Designing a minibinder against a DUF1814 protein

The target was a DUF1814-containing protein from Pseudomonadota, or possibly one domain of it.

Target sequence: MAFRDTYRKQVALLVRVLPLIAEESCFALKGGTAINLFVRDMPRLSVAIDLTYAPVAPRAESLAAIDAAMKRIMARIQKAIPDAKINQAGSEGAITRLIVRQGGVQTKIEVTPVLRGCV

Starting binder: QKEYEKAFYKIFFKFFSLGLIEVLIDVILFFLDFQQNGIEDFEKVKKDYEYNKGLIEKEASEENREELLKELEELYEAMVKYRDENQ

Here is the predicted structure of the unmutated complex.
């Protein structure tokens, strides 16, 4: 076997979470850097899913939409993976980060608000 | 973005859309291991490539097998190129 079991569990969590994120069309998953994979301390691999908020909208509207989408993602994860523990973090009143932990591994979901066209 | 990274994401979304989840896990591990140690231990990269090739030959449907093998080969060739440029 060329791979360690800890890395396999980490990657499996990523693959289980991605479809639940993909239901939110406001986040860019294809054609961009939808997944940012990091290697950290052994035995844990820190895997990050980097999302970009795709719509062009005023800052307050964008942050509210991000917050709502992240809450929907969190609810879907809790329903689909009942034993997962989710920590949330944010800025300016919006959830911009989720840390999903299950079975001794975790993955991080982060949203970068892109305010293209805003001056 | 590095050429081998572009090749990886192409495979990632293809395997994901086809529902080849267990093979996708091993392809992701292949990519991650290359990112960490691939230049220093390229013999392991070769072994991992052959392992993943075998998984696709076994698990992919007849209609998808040839394309998936070609995409894995393109990823591997991009890894070889990256190694040669960074030795």

All structures and binding effects here came from computation, not experiment.

We began with the starting binder as the reference, the best design so far. The first swap, p.Phe13Tyr, changed a ring in the binder's first helix that rested on target Leu29. Predicted binding stayed about level, so the reference stood. The tyrosine met target Ile35 instead, and binder Glu22 lost its salt bridge to target Arg8.

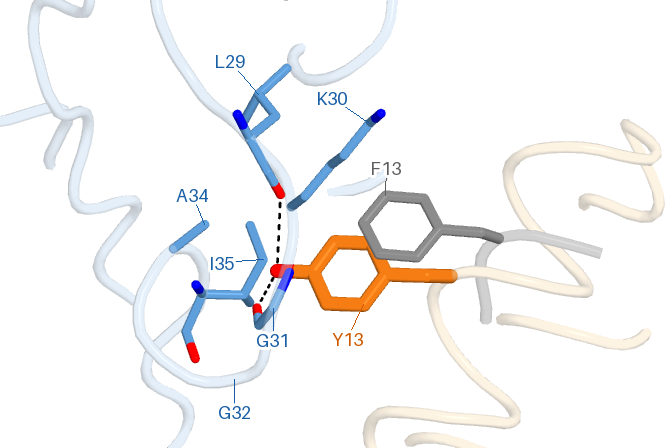
Here is p.Phe13Tyr, with the old side chain gray, the new one orange, and target residues including Leu29 and Ile35 blue. These views use one predicted model apiece and draw its polar contacts as dashes; a bond that most other predictions lack is treated as absent in the text.

Trial 2, p.Asp48Lys, reversed a charge in the binder's third helix that had no steady target partner. It scored below the reference. The binder could not be placed reliably, perhaps because lysine repelled nearby target Arg4.

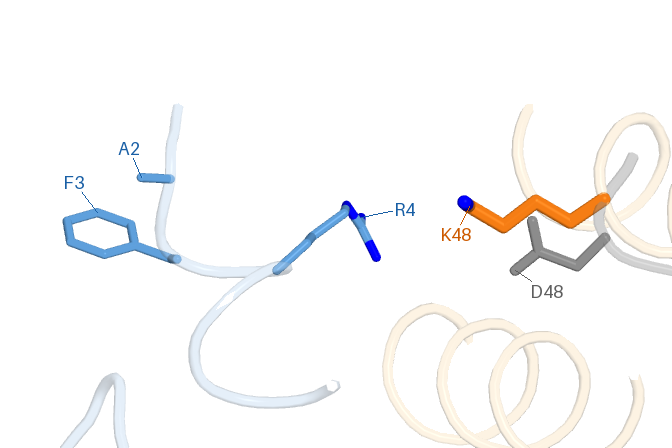
The swap p.Asp48Lys is shown with target Phe3 and Arg4.

Trial 3, p.Phe13Trp, enlarged the ring lying against target Leu29. The prediction hardly moved. Tryptophan kept that contact, suggesting room for bulk but little reward, and binder Glu22 again lost its salt bridge.

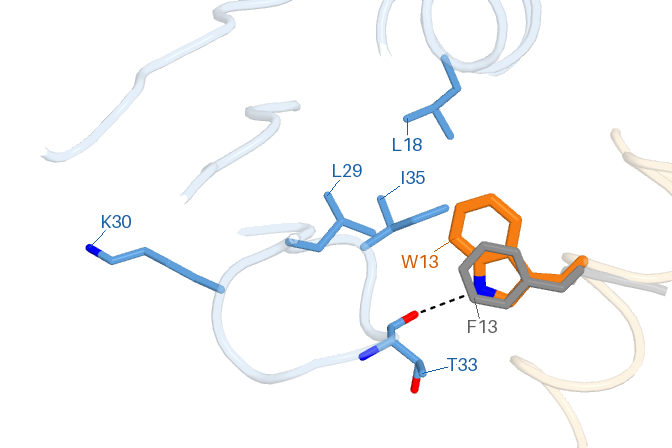
This is p.Phe13Trp beside target Leu18, Leu29 and Ile35.

In trial 4, p.Gln36Leu replaced a second-helix glutamine that touched target Val39. It scored about even with the reference. Leucine reached target Tyr7 as well, a gain possibly offset by the loss of binder Glu22's salt bridge.

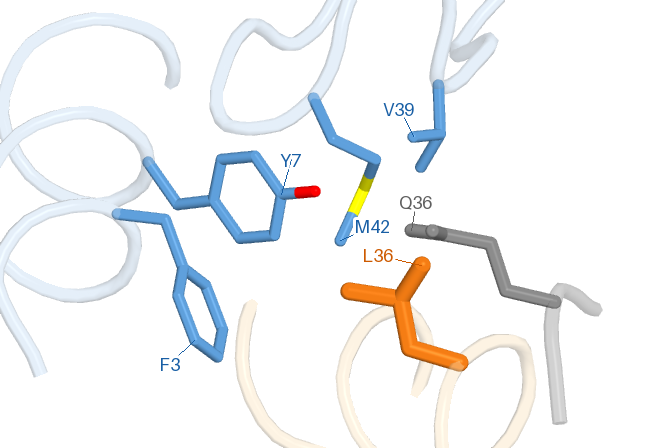
Target Tyr7 and Val39 appear with p.Gln36Leu.

Trial 5, p.Asp48Arg, revisited the binder aspartate with no steady contact. It was predicted to weaken binding. Again no dependable pose emerged, and two such results with positive side chains suggested repulsion from target Arg4.

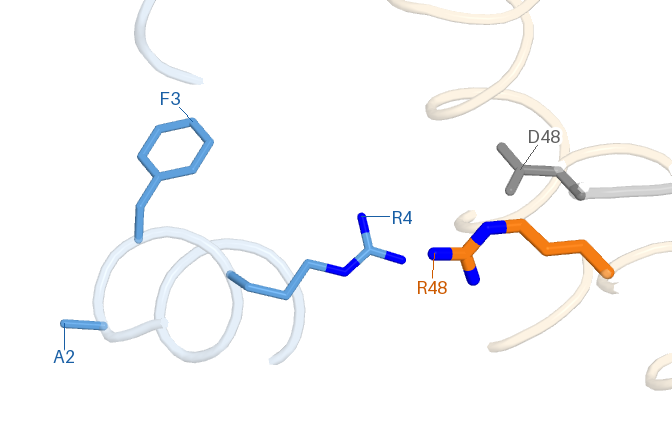
Here is p.Asp48Arg with target Phe3 and Arg4.

Trial 6, p.Phe13Ala, removed the ring that met target Leu29. Computed binding was essentially unchanged. Alanine made no lasting contact, so this position apparently contributed little in the starting pose.

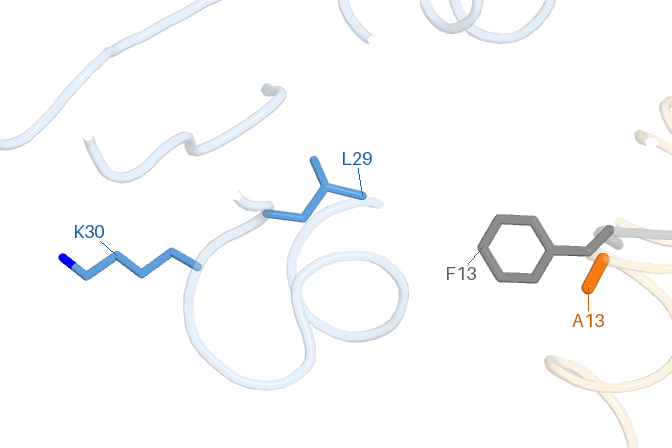
The view shows p.Phe13Ala with target Leu29 and Lys30.

In trial 7, p.Leu29Asn put an amide where the binder's leucine lay against target Tyr7 and Arg8. The swap was expected to hurt. The pose became uncertain, plausibly because a polar group suited that ring and the arginine's carbon stem poorly.

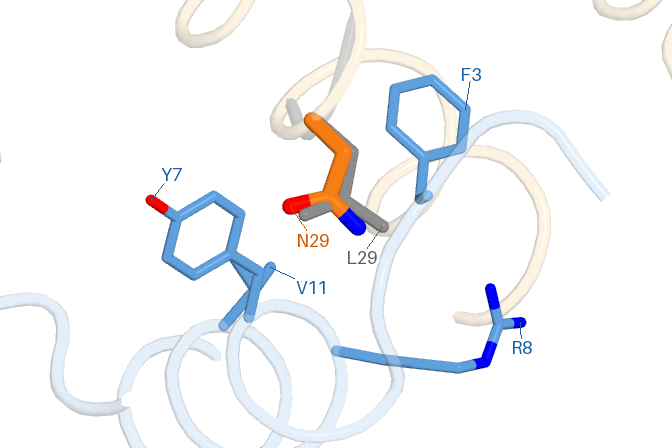
The p.Leu29Asn variant is laid onto the earlier design's pose, beside target Tyr7, Arg8 and Val11.

Trial 8, p.Tyr9Ser, shortened a first-helix residue that hydrogen-bonded to the backbone of target Ile35. It was predicted to strengthen binding and became the reference. Serine only grazed Ile35, but the binder shifted. Its Phe8 gained target Ile35, its Phe12 traded target Leu18 for Phe38, its Glu22 switched from target Arg8 to Arg16, and its Phe13 left target Leu29. Removing the bulky ring probably let the helices settle differently.

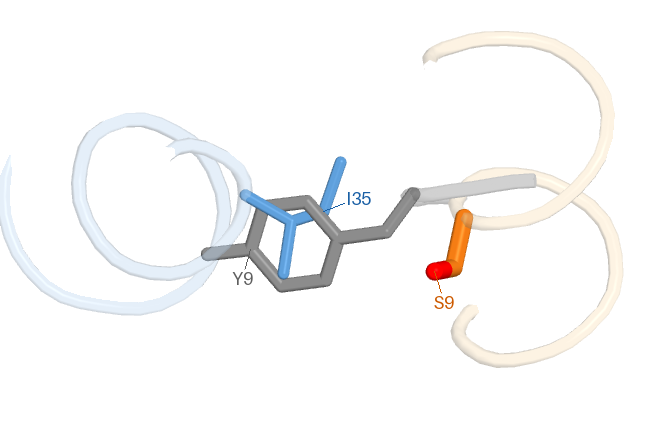
This is p.Tyr9Ser beside target Ile35.

Trial 9 was p.Gln36Trp, where the glutamine now touched and hydrogen-bonded to target Tyr7. Predicted binding held steady, and the swap was not kept. Tryptophan lay against target Tyr7 and Pro43, while binder Ile21 reached target Pro19. The added packing may merely have repaid the lost hydrogen bond.

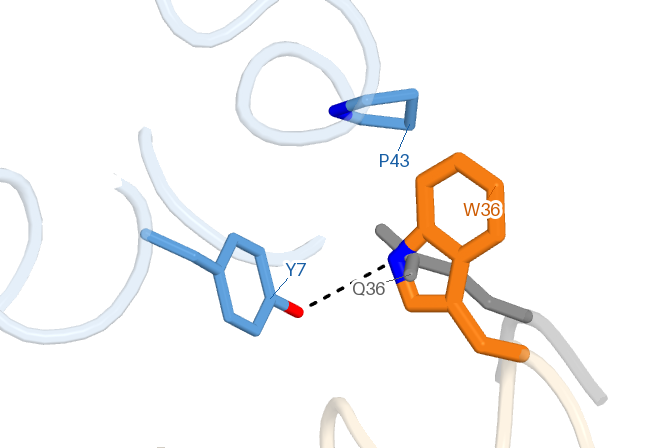
Target Tyr7 and Pro43 are drawn with p.Gln36Trp.

Trial 10 combined p.Asp26Asn and p.Gln35Glu in the second helix. The aspartate had formed a salt bridge with target Arg8, and the glutamine a hydrogen bond to the backbone of target Val39. The modelled interface deteriorated. Asparagine held Arg8 by a hydrogen bond alone, and glutamate found no steady partner. Binder Leu32 also lost target Met42, and binder Gln36 its hydrogen bond to target Tyr7. Weaker polar pairing at either swapped site could have been responsible.

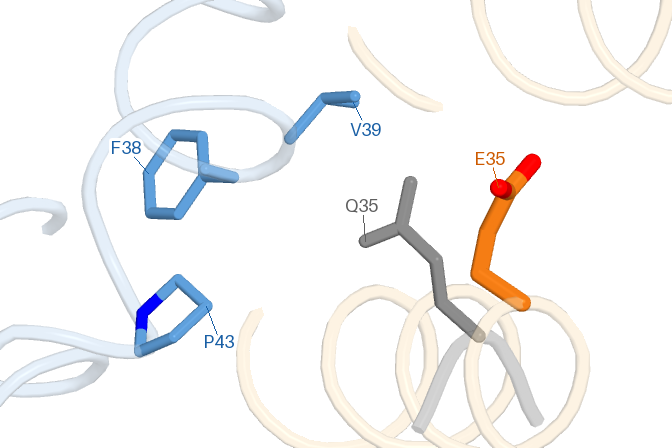
Here is p.Gln35Glu with target Phe38, Val39 and Pro43.

Trial 11, p.Ile21Leu, moved the branch point of a second-helix side chain touching target Val15. It scored above the reference and was carried forward. Leucine stayed on Val15 as the pose shifted. Binder Glu5 met target Ile35, binder Ser9 hydrogen-bonded to the backbone of target Ala34, and binder Phe12 returned from target Phe38 to Leu18. Binder Phe31 and Leu32 left target Val39 and Met42, respectively. The new shape seemingly helped seat the first helix.

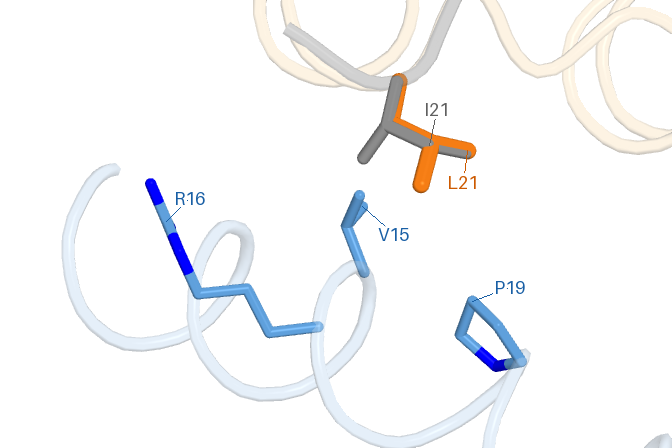
The swap p.Ile21Leu appears with target Val15, Arg16 and Pro19.

In trial 12, p.Leu29Phe enlarged the leucine nestled among target Arg4, Tyr7 and Arg8. It was predicted to impair binding severely. No trustworthy pose was found. Taken with the asparagine result, this suggested a site needing a nonpolar side chain of moderate size.

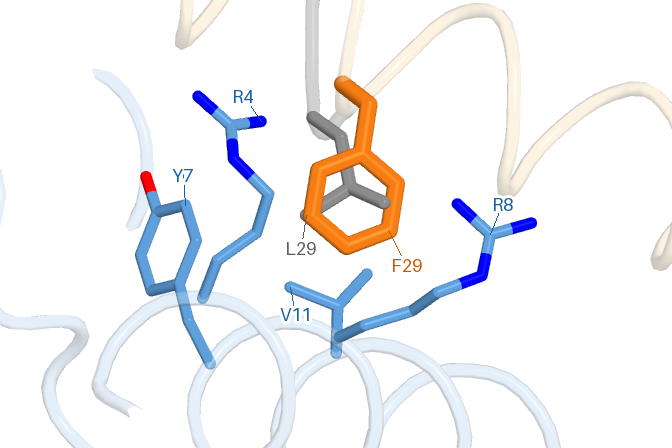
This is p.Leu29Phe with target Arg4, Tyr7, Arg8 and Val11.

Trial 13, p.Phe16Tyr, added a hydroxyl to the first-helix ring covering target Leu18, Pro19 and Ala22. It scored below the reference. Tyrosine hydrogen-bonded to the backbone of target Leu18 but lost Ala22, and binder Ser9 lost its bond to target Ala34. The new bond apparently did not compensate for a disturbed fit on this nonpolar patch.

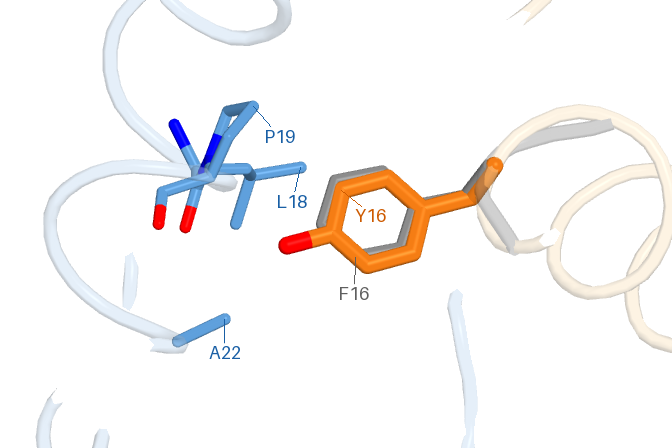
Target Leu18, Pro19 and Ala22 accompany p.Phe16Tyr.

Trial 14 paired p.Asp33Asn with p.Gln36Trp in the second helix. The aspartate had a salt bridge to target Arg4, and the glutamine now touched and hydrogen-bonded to target Arg40. The modelled interface improved, and both swaps entered the reference. Asparagine met target Phe3, while tryptophan spread across target Phe3, Tyr7, Arg40 and Leu45. Binder Leu29, Leu32 and Tyr51 gained target Val11, Phe3 and Arg4, respectively, and binder Lys44 no longer sat near the like charge of Arg4. Broader burial was a plausible reason, but neither swap was tried alone on this reference, and the tryptophan had earlier been neutral.

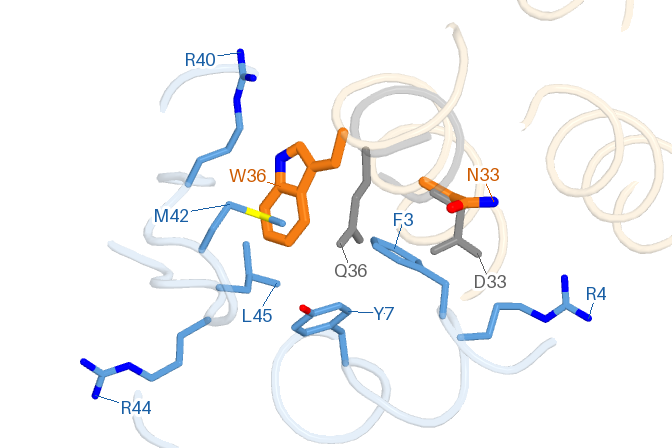
Both p.Gln36Trp and p.Asp33Asn are shown with target Phe3, Arg4, Tyr7, Arg40 and Leu45.

Trial 15 brought p.Asn37Leu and p.Tyr51Trp. The second-helix asparagine had just brushed target Phe3, and the third-helix tyrosine leaned on target Arg4. The pair scored far below the reference. Neither new residue held a contact. Binder Glu5 and Phe8 also lost target Ile35, and binder Ser9 lost a hydrogen bond to target Thr33, so one or both swaps may have unsettled the first helix's seating.

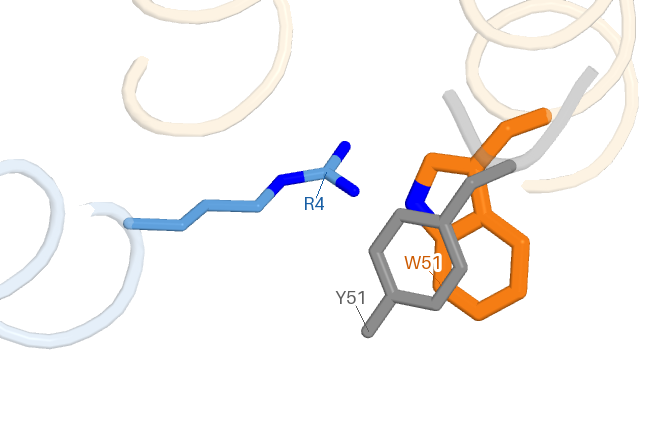
Here is p.Tyr51Trp with target Arg4.

Trial 16 joined p.Phe8Met and p.Leu32Asp. The first-helix phenylalanine had touched target Ile35 and Phe38, and the second-helix leucine target Phe3, Phe38 and Leu45. Together they were predicted to weaken binding greatly. Methionine kept only Phe38, while aspartate turned to target Tyr7 and Arg44, making a hydrogen bond and a salt bridge. The pose moved, binder Glu5 left target Ile35, and binder Ser9 lost its hydrogen bonds. Putting charge into a hydrophobic cluster was a likely cost, though the swaps were not separated.

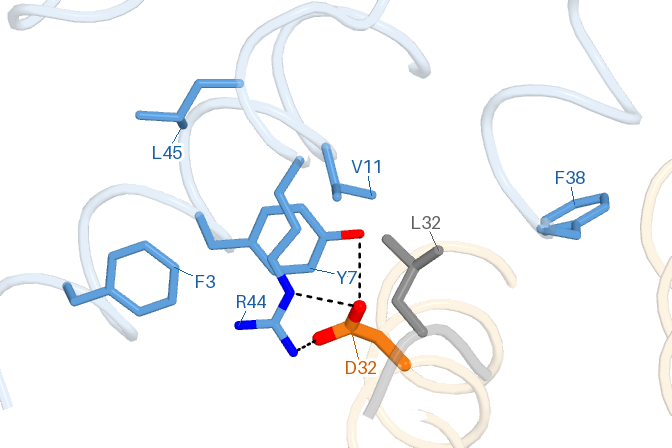
The view shows p.Leu32Asp with target Phe3, Tyr7, Phe38, Arg44 and Leu45.

Trial 17, p.Phe31Tyr, added a hydroxyl to a second-helix ring resting on target Ile35. It was predicted to improve binding and became the reference. Tyrosine only skimmed Ile35, and binder Phe8 lost its own contact there, so the contacts did not explain the gain.

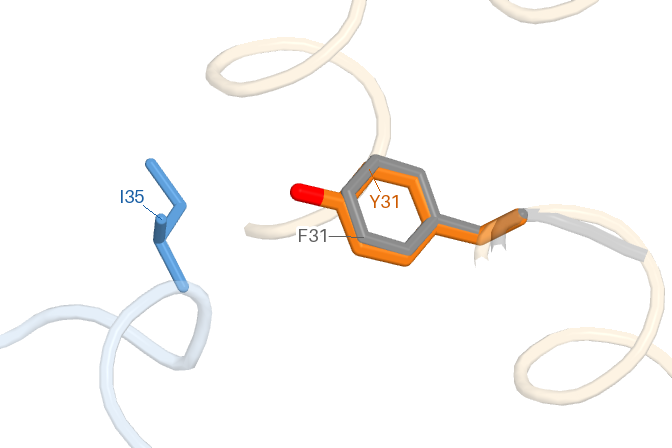
Target Ile35 is drawn beside p.Phe31Tyr.

That design was the best overall. It carried p.Tyr9Ser, p.Ile21Leu, p.Phe31Tyr, p.Asp33Asn and p.Gln36Trp, and it scored far above the start, with a confidently predicted interface.

Final binder: QKEYEKAFSKIFFKFFSLGLLEVLIDVILFYLNFQWNGIEDFEKVKKDYEYNKGLIEKEASEENREELLKELEELYEAMVKYRDENQ

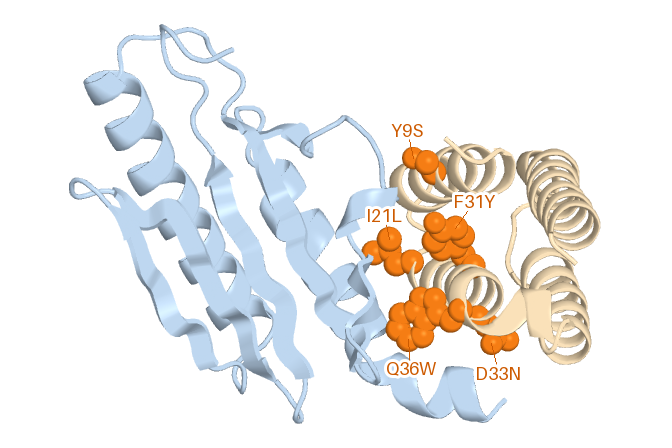
The whole final complex has the target in pale blue, the binder in pale orange, and side chains differing from the start as orange spheres.

So what did this target want? The predictions favored a largely hydrophobic face across two binder helices. On the first, Phe12 and Phe16 covered the patch around target Leu18, Phe8 met target Phe38, and a small Ser9 hydrogen-bonded to the target's Thr33 and Ala34 loop. Binder position 13 was tolerant, at least in the starting pose. On the second helix, Leu21, Leu24, Ile25, Ile28 and Leu29 followed the target helix bearing Val11 and Val15, while binder Leu32 and the jointly introduced Asn33 and Trp36 gathered around target Phe3. Tyrosine was preferred at binder position 31, for unclear reasons. Binder Asp26 paired with target Arg4 and Arg8, and binder Asp48 and Tyr51 also engaged Arg4.

On the binder, the predictions argued against positive charge at 48, a polar or bulky aromatic residue at 29, and a hydroxyl on Phe16. Less certainly, because the swaps came in pairs, they favored keeping Phe8, Asp26, Leu32, Gln35, Asn37 and Tyr51. They generally rewarded a good fit of both helices over any single new hydrogen bond.